# Sequence variants of a minibinder against caspase 10

Target, caspase 10: MKSQGQHWYSSSDKNCKVSFREKLLIIDSNLGVQDVENLKFLCIGLVPNKKLEKSSSASDVFEHLLAEDLLSEEDPFFLAELLYIIRQKKLLQHLNCTKEEVERLLPTRQRVSLFRPP

Starting binder: SIEESIARYERYSKWEGFIQDLADDPDMSKEFTKYLAEELLKAVKEFLKEAKRKKKEDKENREKYKELIKKTKELIKKIKEIIKQVN

Co-folded model of the target and the binder:
Amino acid sequence: MKSQGQHWYSSSDKNCKVSFREKLLIIDSNLGVQDVENLKFLCIGLVPNKKLEKSSSASDVFEHLLAEDLLSEEDPFFLAELLYIIRQKKLLQHLNCTKEEVERLLPTRQRVSLFRPP
Amino acid sequence: SIEESIARYERYSKWEGFIQDLADDPDMSKEFTKYLAEELLKAVKEFLKEAKRKKKEDKENREKYKELIKKTKELIKKIKEIIKQVN
Repeated sequence: MKSQGQHWYSSSDKNCKVSFREKLLIIDSNLGVQDVENLKFLCIGLVPNKKLEKSSSASDVFEHLLAEDLLSEEDPFFLAELLYIIRQKKLLQHLNCTKEEVERLLPTRQRVSLFRPP
Repeated sequence: SIEESIARYERYSKWEGFIQDLADDPDMSKEFTKYLAEELLKAVKEFLKEAKRKKKEDKENREKYKELIKKTKELIKKIKEIIKQVN
């Protein structure tokens, strides 16, 4: 079986597994225009506004989250939080997170106010 | 500036809408929804205090701040109703 995707994925050499970057592309393909606008809104104060304004897809937002160290293969929980908030719970499967895991951890992990002034 | 204050209000109003949708969804955690609503309430109460100060300081925009304060008080009421709904 041959993987057909982008030339780059994580440095994992597990050839039969979908890379983290491929998982992010799958998530992007299931998000609509309003979902992207909601994601950009939720990232205000965490990603520079100029970068958010230039973002037109969820993949653009994900790249910014990676650059800010808010998202990684080892710690996808912030993205799992965002997907939960925008009511895209079915996409959590791509991050190996369950709805129940997100719900259990969210009240105790939030340390940065999402409502910071501009 | 008044423009910055209006933009902040619009962001809080959008957050209230998101949180109301969470409160209405039976598959969403009530505990998480309550936490978000309480944090938003804190932020909006501080914003109200700031808007009242700016109204005193910026006489040229007094009427715009008066309307903003009115809207902010109604927003606080909506957030409190969410907290009550999910309690």

All structures and changes in binding described here are computed predictions, not measurements.

1. The first variant carries F18D, in helix 1 of the binder. The starting design, which is the current lead, cannot be placed reliably on the target, so F18 has no assignable contacts. The replacement is predicted to diminish binding and is not kept. Placement remains uncertain, although exchanging a hydrophobic ring for a charged residue that suits helices poorly is a plausible cost.

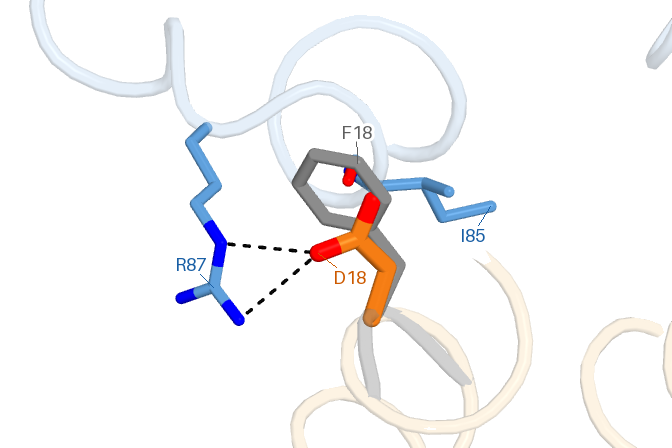
F18D near target I85 and R87, with the old binder laid onto the new pose, the old side chain gray, the new one orange and target residues blue. In every panel, a dashed line is a polar contact in that particular model; only those that persist from model to model count as bonds in the text.

2. M28Q puts a polar amide in the loop between binder helices 1 and 2, replacing a methionine whose partners are undefined. This variant scores below the current lead. It has no dependable pose either, so lost hydrophobic character is only a tentative explanation.

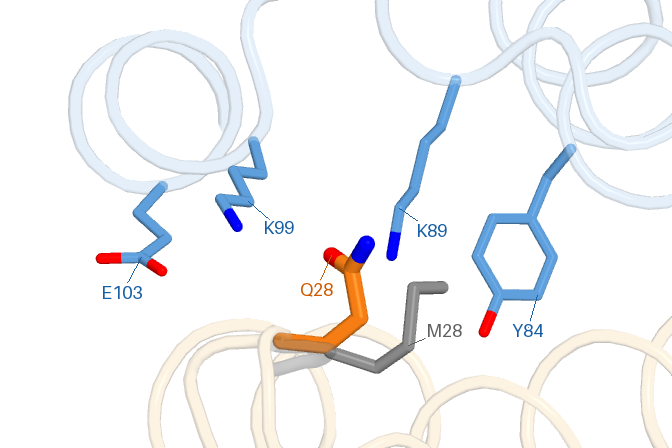
M28Q with target Y84, K89, K99 and E103.

3. D27L exchanges an acidic residue in the same loop, also without assignable contacts, for leucine. Predicted binding is essentially unchanged, and the replacement is not carried forward. The model now sets L27 against target E103 and P107, but these contacts bring no evident net gain.

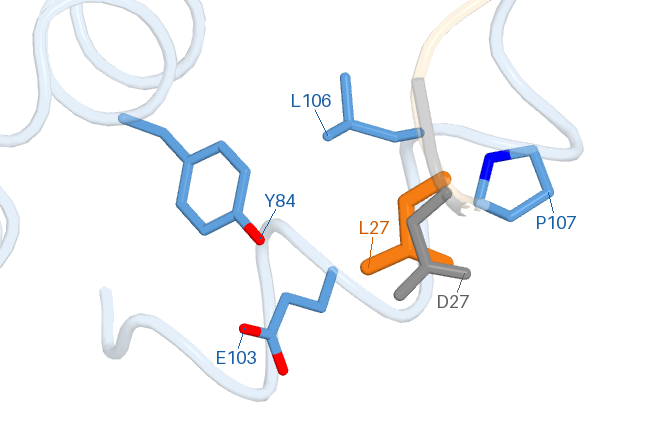
D27L near target Y84, E103, L106 and P107, with the old binder superposed on the new pose.

4. M28W introduces a bulky indole at the loop methionine, whose contacts are unresolved in the current lead. Predicted binding is weaker, and M28 stays. W28 cannot be located reliably on the target. Together with M28Q, this suggests that a flexible, nonpolar side chain suits the position better than a polar or very large one.

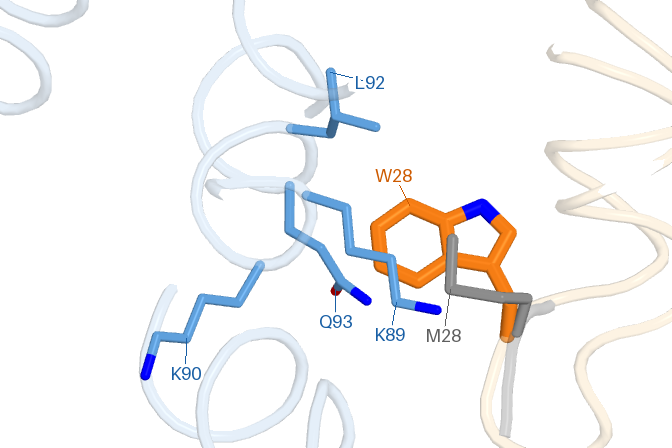
M28W near target K89, K90, L92 and Q93, with the old binder superposed on the new pose.

5. E39L removes a negative charge from binder helix 2, at a glutamate with no established partner. The variant scores below the current lead and is set aside. Its orientation on the target is uncertain, leaving no contacts to explain the result.

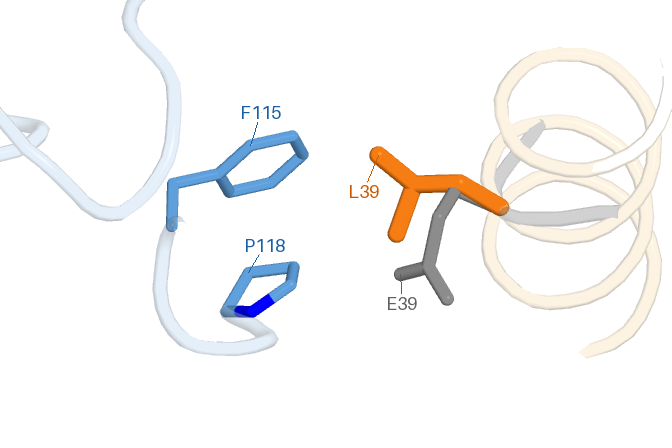
E39L near target F115 and P118, with the old binder laid onto the new pose.

6. L36F enlarges a hydrophobic helix 2 residue whose contacts are likewise unknown. The variant scores about level with the current lead, and L36 is retained. No reliable pose emerges; the ring appears to be tolerated without helping to settle the binder.

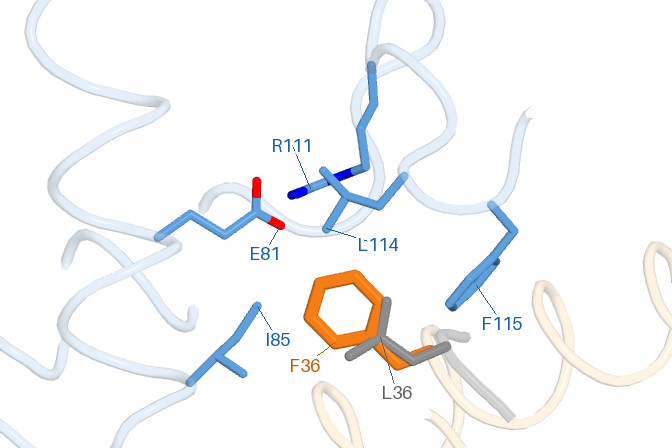
L36F with target E81, I85, R111, L114 and F115.

7. F18G removes the side chain of the helix 1 phenylalanine, which has no defined partners. This is predicted to diminish binding, so the starting design remains the current lead. Docking is again uncertain. Like aspartate, glycine gives up hydrophobic surface and tends to destabilize helices, and either effect could account for both results.

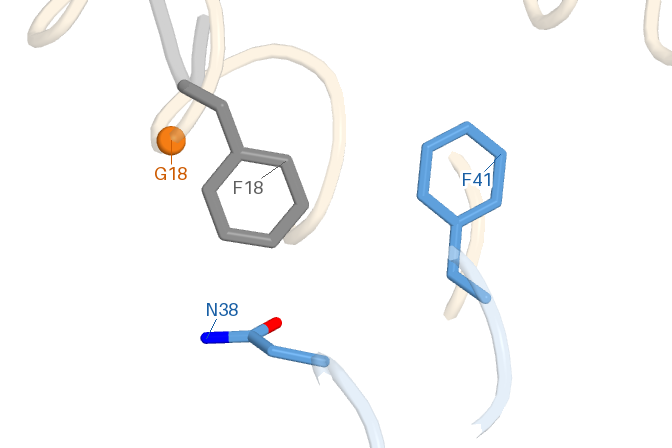
F18G with target N38 and F41.

8. R11Y replaces a helix 1 arginine of unresolved contacts with tyrosine. Predicted binding is far stronger, and the variant becomes the current lead. The binder now adopts a well-defined pose, with Y11 lying against target F41, I44, F115, R116, P117 and P118 and forming a hydrogen bond to the R116 backbone. This largely nonpolar patch probably suits an aromatic ring better than a charged, flexible arginine, while the backbone offers a partner for the hydroxyl.

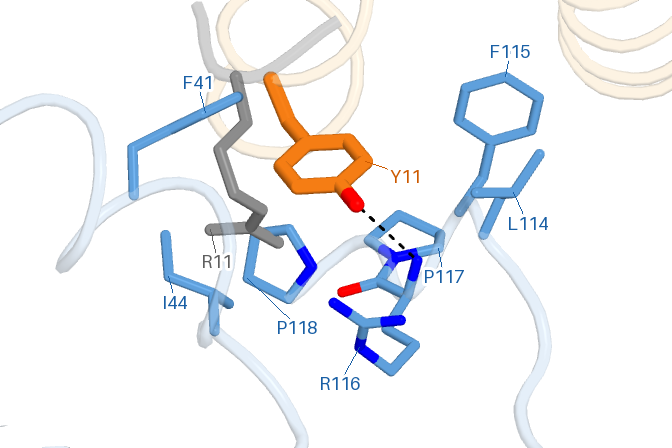
R11Y with target F41, I44 and the stretch from L114 to P118.

9. K14M, D27A and L40R are made together. In the current lead, K14 in helix 1 rests on target F41, and L40 in helix 2 on target F115. Loop residue D27 forms salt bridges with target K89 and K99, as well as a backbone hydrogen bond to K99. The variant scores far below the current lead and is dropped. The defined pose is lost. Removing the salt bridges or placing a charge beside target F115 could be responsible, but the replacements cannot be judged separately.

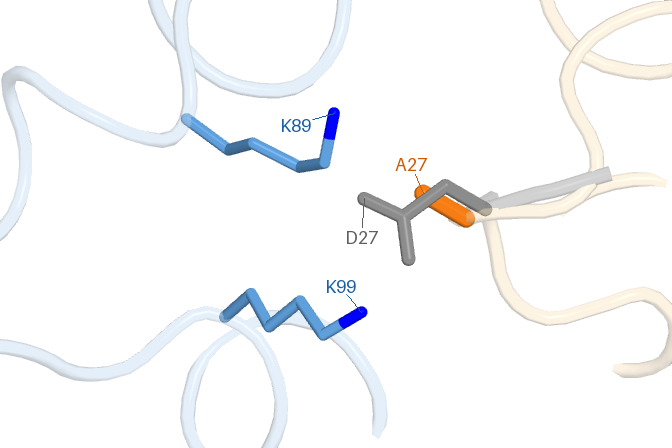
D27A near target K89 and K99, with the variant laid onto the earlier design's pose.

10. F32V shrinks a helix 2 residue that contacts target Y84, I85 and L106. The replacement is predicted to boost binding and joins R11Y in the current lead. V32 still touches target Y84 and L106, leaves I85, and gains E103 and P107, while binder L36 loses its contact with target L106. The smaller side chain may let this part of helix 2 sit more comfortably against the target.

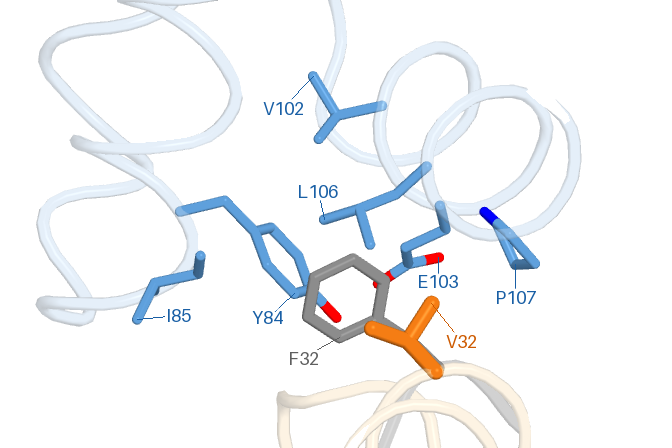
F32V with target Y84, I85, V102, E103, L106 and P107.

11. This variant combines L22P, D27K and V32A. Beforehand, L22 in helix 1 touches target R87, D27 makes a backbone hydrogen bond to target K99, and V32 meets target Y84, E103, L106 and P107. Predicted binding is much weaker, and none of the replacements is kept. The binder no longer docks reliably. Proline may distort helix 1, lysine may be repelled by target K89 and K99, and alanine may leave the valine's site underfilled; their individual shares are unknown.

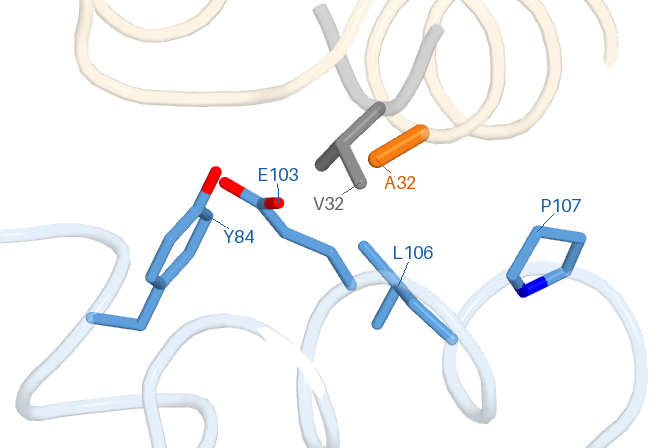
V32A with target Y84, E103, L106 and P107.

12. F18S, D27H and M28F alter helix 1 and the loop. In the current lead, F18 lies against target N38 and F41, D27 has its backbone hydrogen bond to target K99, and M28 nestles among target Y84, R87 and K89. The combination is predicted to diminish binding sharply and is discarded. No trustworthy pose remains. The result fits the earlier losses with a polar residue at position 18 and an aromatic one at 28, without isolating either.

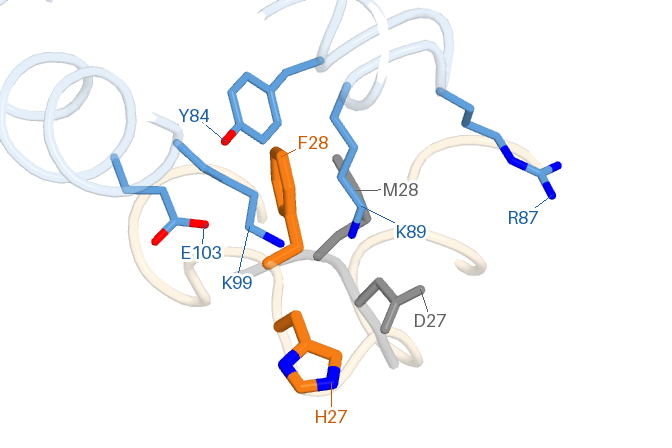
M28F and D27H with target Y84, R87, K89, K99 and E103.

13. Y35R replaces a helix 2 tyrosine that covers target L106, P107 and L114. The variant scores below the current lead, and Y35 stays. R35 touches target P107 and hydrogen-bonds to its backbone but reaches neither leucine, and binder L36 also loses target L114. The new hydrogen bond apparently does not repay the lost nonpolar packing.

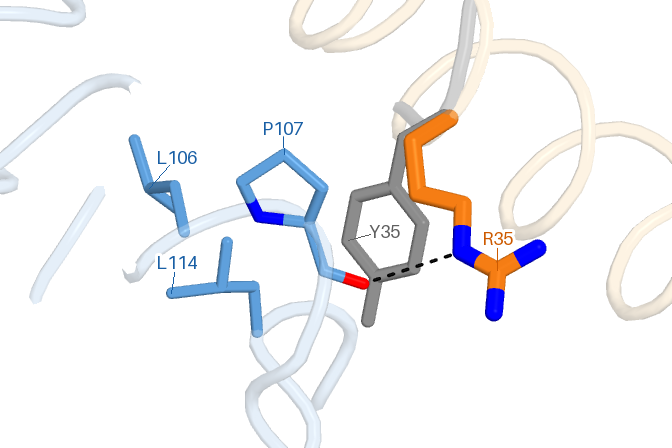
Y35R with target L106, P107 and L114.

14. F18I, S29A and Y35F come together. F18 contacts target N38 and F41; loop residue S29 touches target E103 and makes a backbone hydrogen bond to target Y84; Y35 lies over target L106, P107 and L114. Predicted binding is far weaker, leaving the current lead unchanged. The binder takes a different pose, with I18 on target Y84, F35 on target P76, and A29 lacking a consistent partner. Loss of the serine or tyrosine hydroxyl might disfavor the earlier arrangement, but the shift cannot be traced to one replacement.

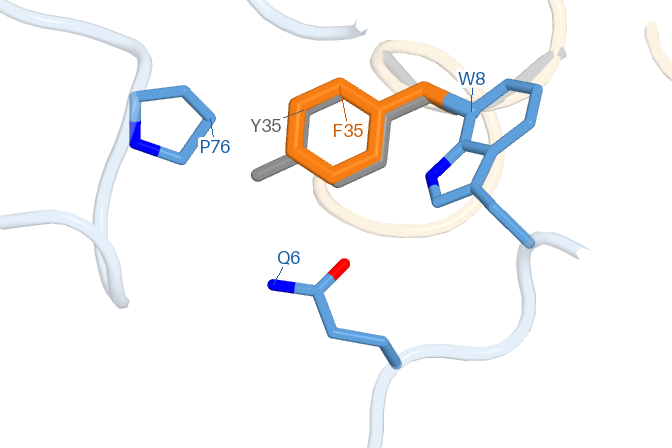
Y35F near target Q6, W8 and P76, with the old binder superposed on the new pose.

15. R8S, F18I and L22I all fall in helix 1, where R8 contacts target P117 and P118, F18 contacts target N38 and F41, and L22 contacts target R87. The variant scores above the current lead and takes its place. S8 only grazes the prolines, I18 keeps target F41 but not N38, and I22 reaches target I85 as well as R87. The added hydrophobic contact may help, though no single replacement can be credited. F18I also appears in variant 14, so the accompanying replacements evidently matter.

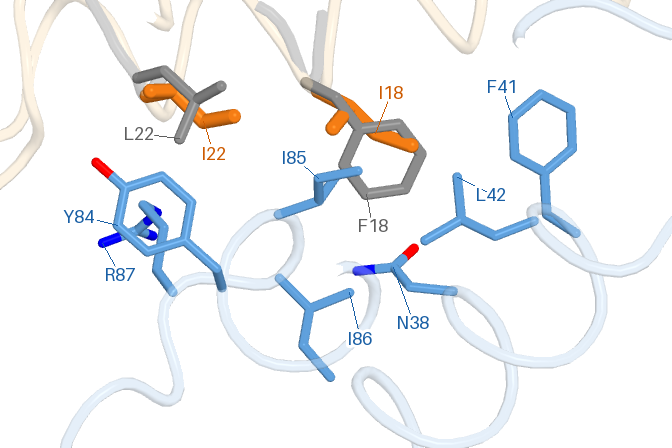
F18I and L22I with target N38, F41, L42 and the stretch from Y84 to R87.

16. S8A, Y11F and D21N also lie in helix 1. S8 brushes target P117 and P118, D21 has marginal contact with target R87, and Y11 occupies the patch around target F41 and F115, hydrogen-bonded to the target R116 backbone. The combination is predicted to diminish binding and is not adopted. F11 keeps the ring contacts but lacks the hydrogen bond, A8 rests on target P117, and N21 remains peripheral. Binder W15 gains packing and a hydrogen bond to the backbone of target L114, binder I19 gains target F115, and binder L36 loses target L114. The missing tyrosine hydroxyl is a likely cause, although it is not tested alone.

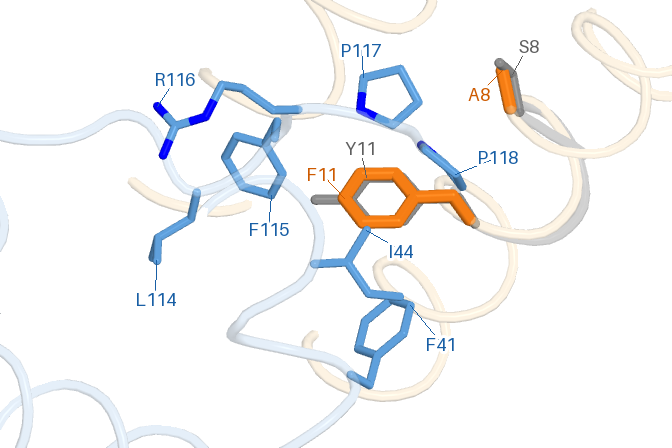
Y11F and S8A with target F41, I44 and the stretch from L114 to P118.

The best design overall is variant 15, which carries R8S, R11Y, F18I, L22I and F32V. It has a confidently modelled interface, and its predicted binding is far stronger than that of the starting design.

Final binder: SIEESIASYEYYSKWEGIIQDIADDPDMSKEVTKYLAEELLKAVKEFLKEAKRKKKEDKENREKYKELIKKTKELIKKIKEIIKQVN

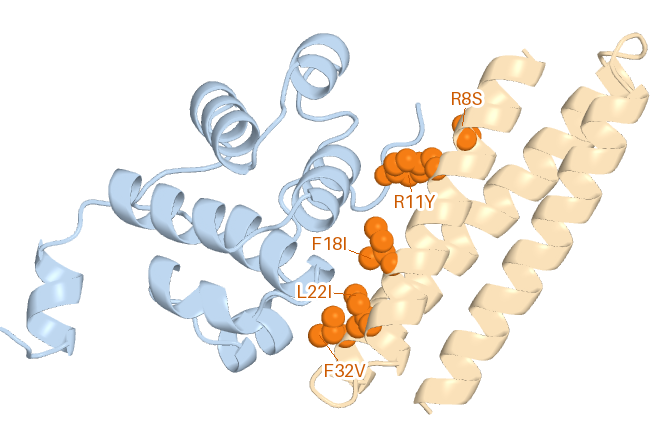
The whole final complex, with the target pale blue, the binder pale orange and side chains that differ from the start as orange spheres.

The predictions favor a binder that presents nonpolar surface from helices 1 and 2, with polar contacts from the loop between them. The clearest preference is for tyrosine at position 11, whose ring meets target F41, I44 and F115 to P118 and whose hydroxyl can bond to the R116 backbone. Around it, binder Y12 touches target P117, binder K14 leans on target F41, and the large ring of binder W15 spans target F41, L42, I85 and F115. Hydrophobic residues appear to suit positions 18 and 22, where isoleucines meet target F41 and target I85 and R87, respectively.

In the loop, the favored design has an acidic D25 paired with target R87, a flexible, nonpolar M28 against target Y84, R87 and K89, and a small S29 with a backbone hydrogen bond to target Y84. On helix 2, valine is preferred to phenylalanine at position 32, beside target Y84, E103 and L106, and tyrosine to arginine at position 35, over target L106 and P107. Binder L36, E39 and L40 together cover target L114 and F115.

The predictions argue against arginine at binder position 11 or 35, aspartate or glycine at 18, glutamine or tryptophan at 28, and leucine at 39, although the results at 18, 28 and 39 come from designs without a reliable pose. Phenylalanine at 11, proline at 22, lysine at 27, alanine at 32 and arginine at 40 are also suspect, but only on the evidence of combined replacements.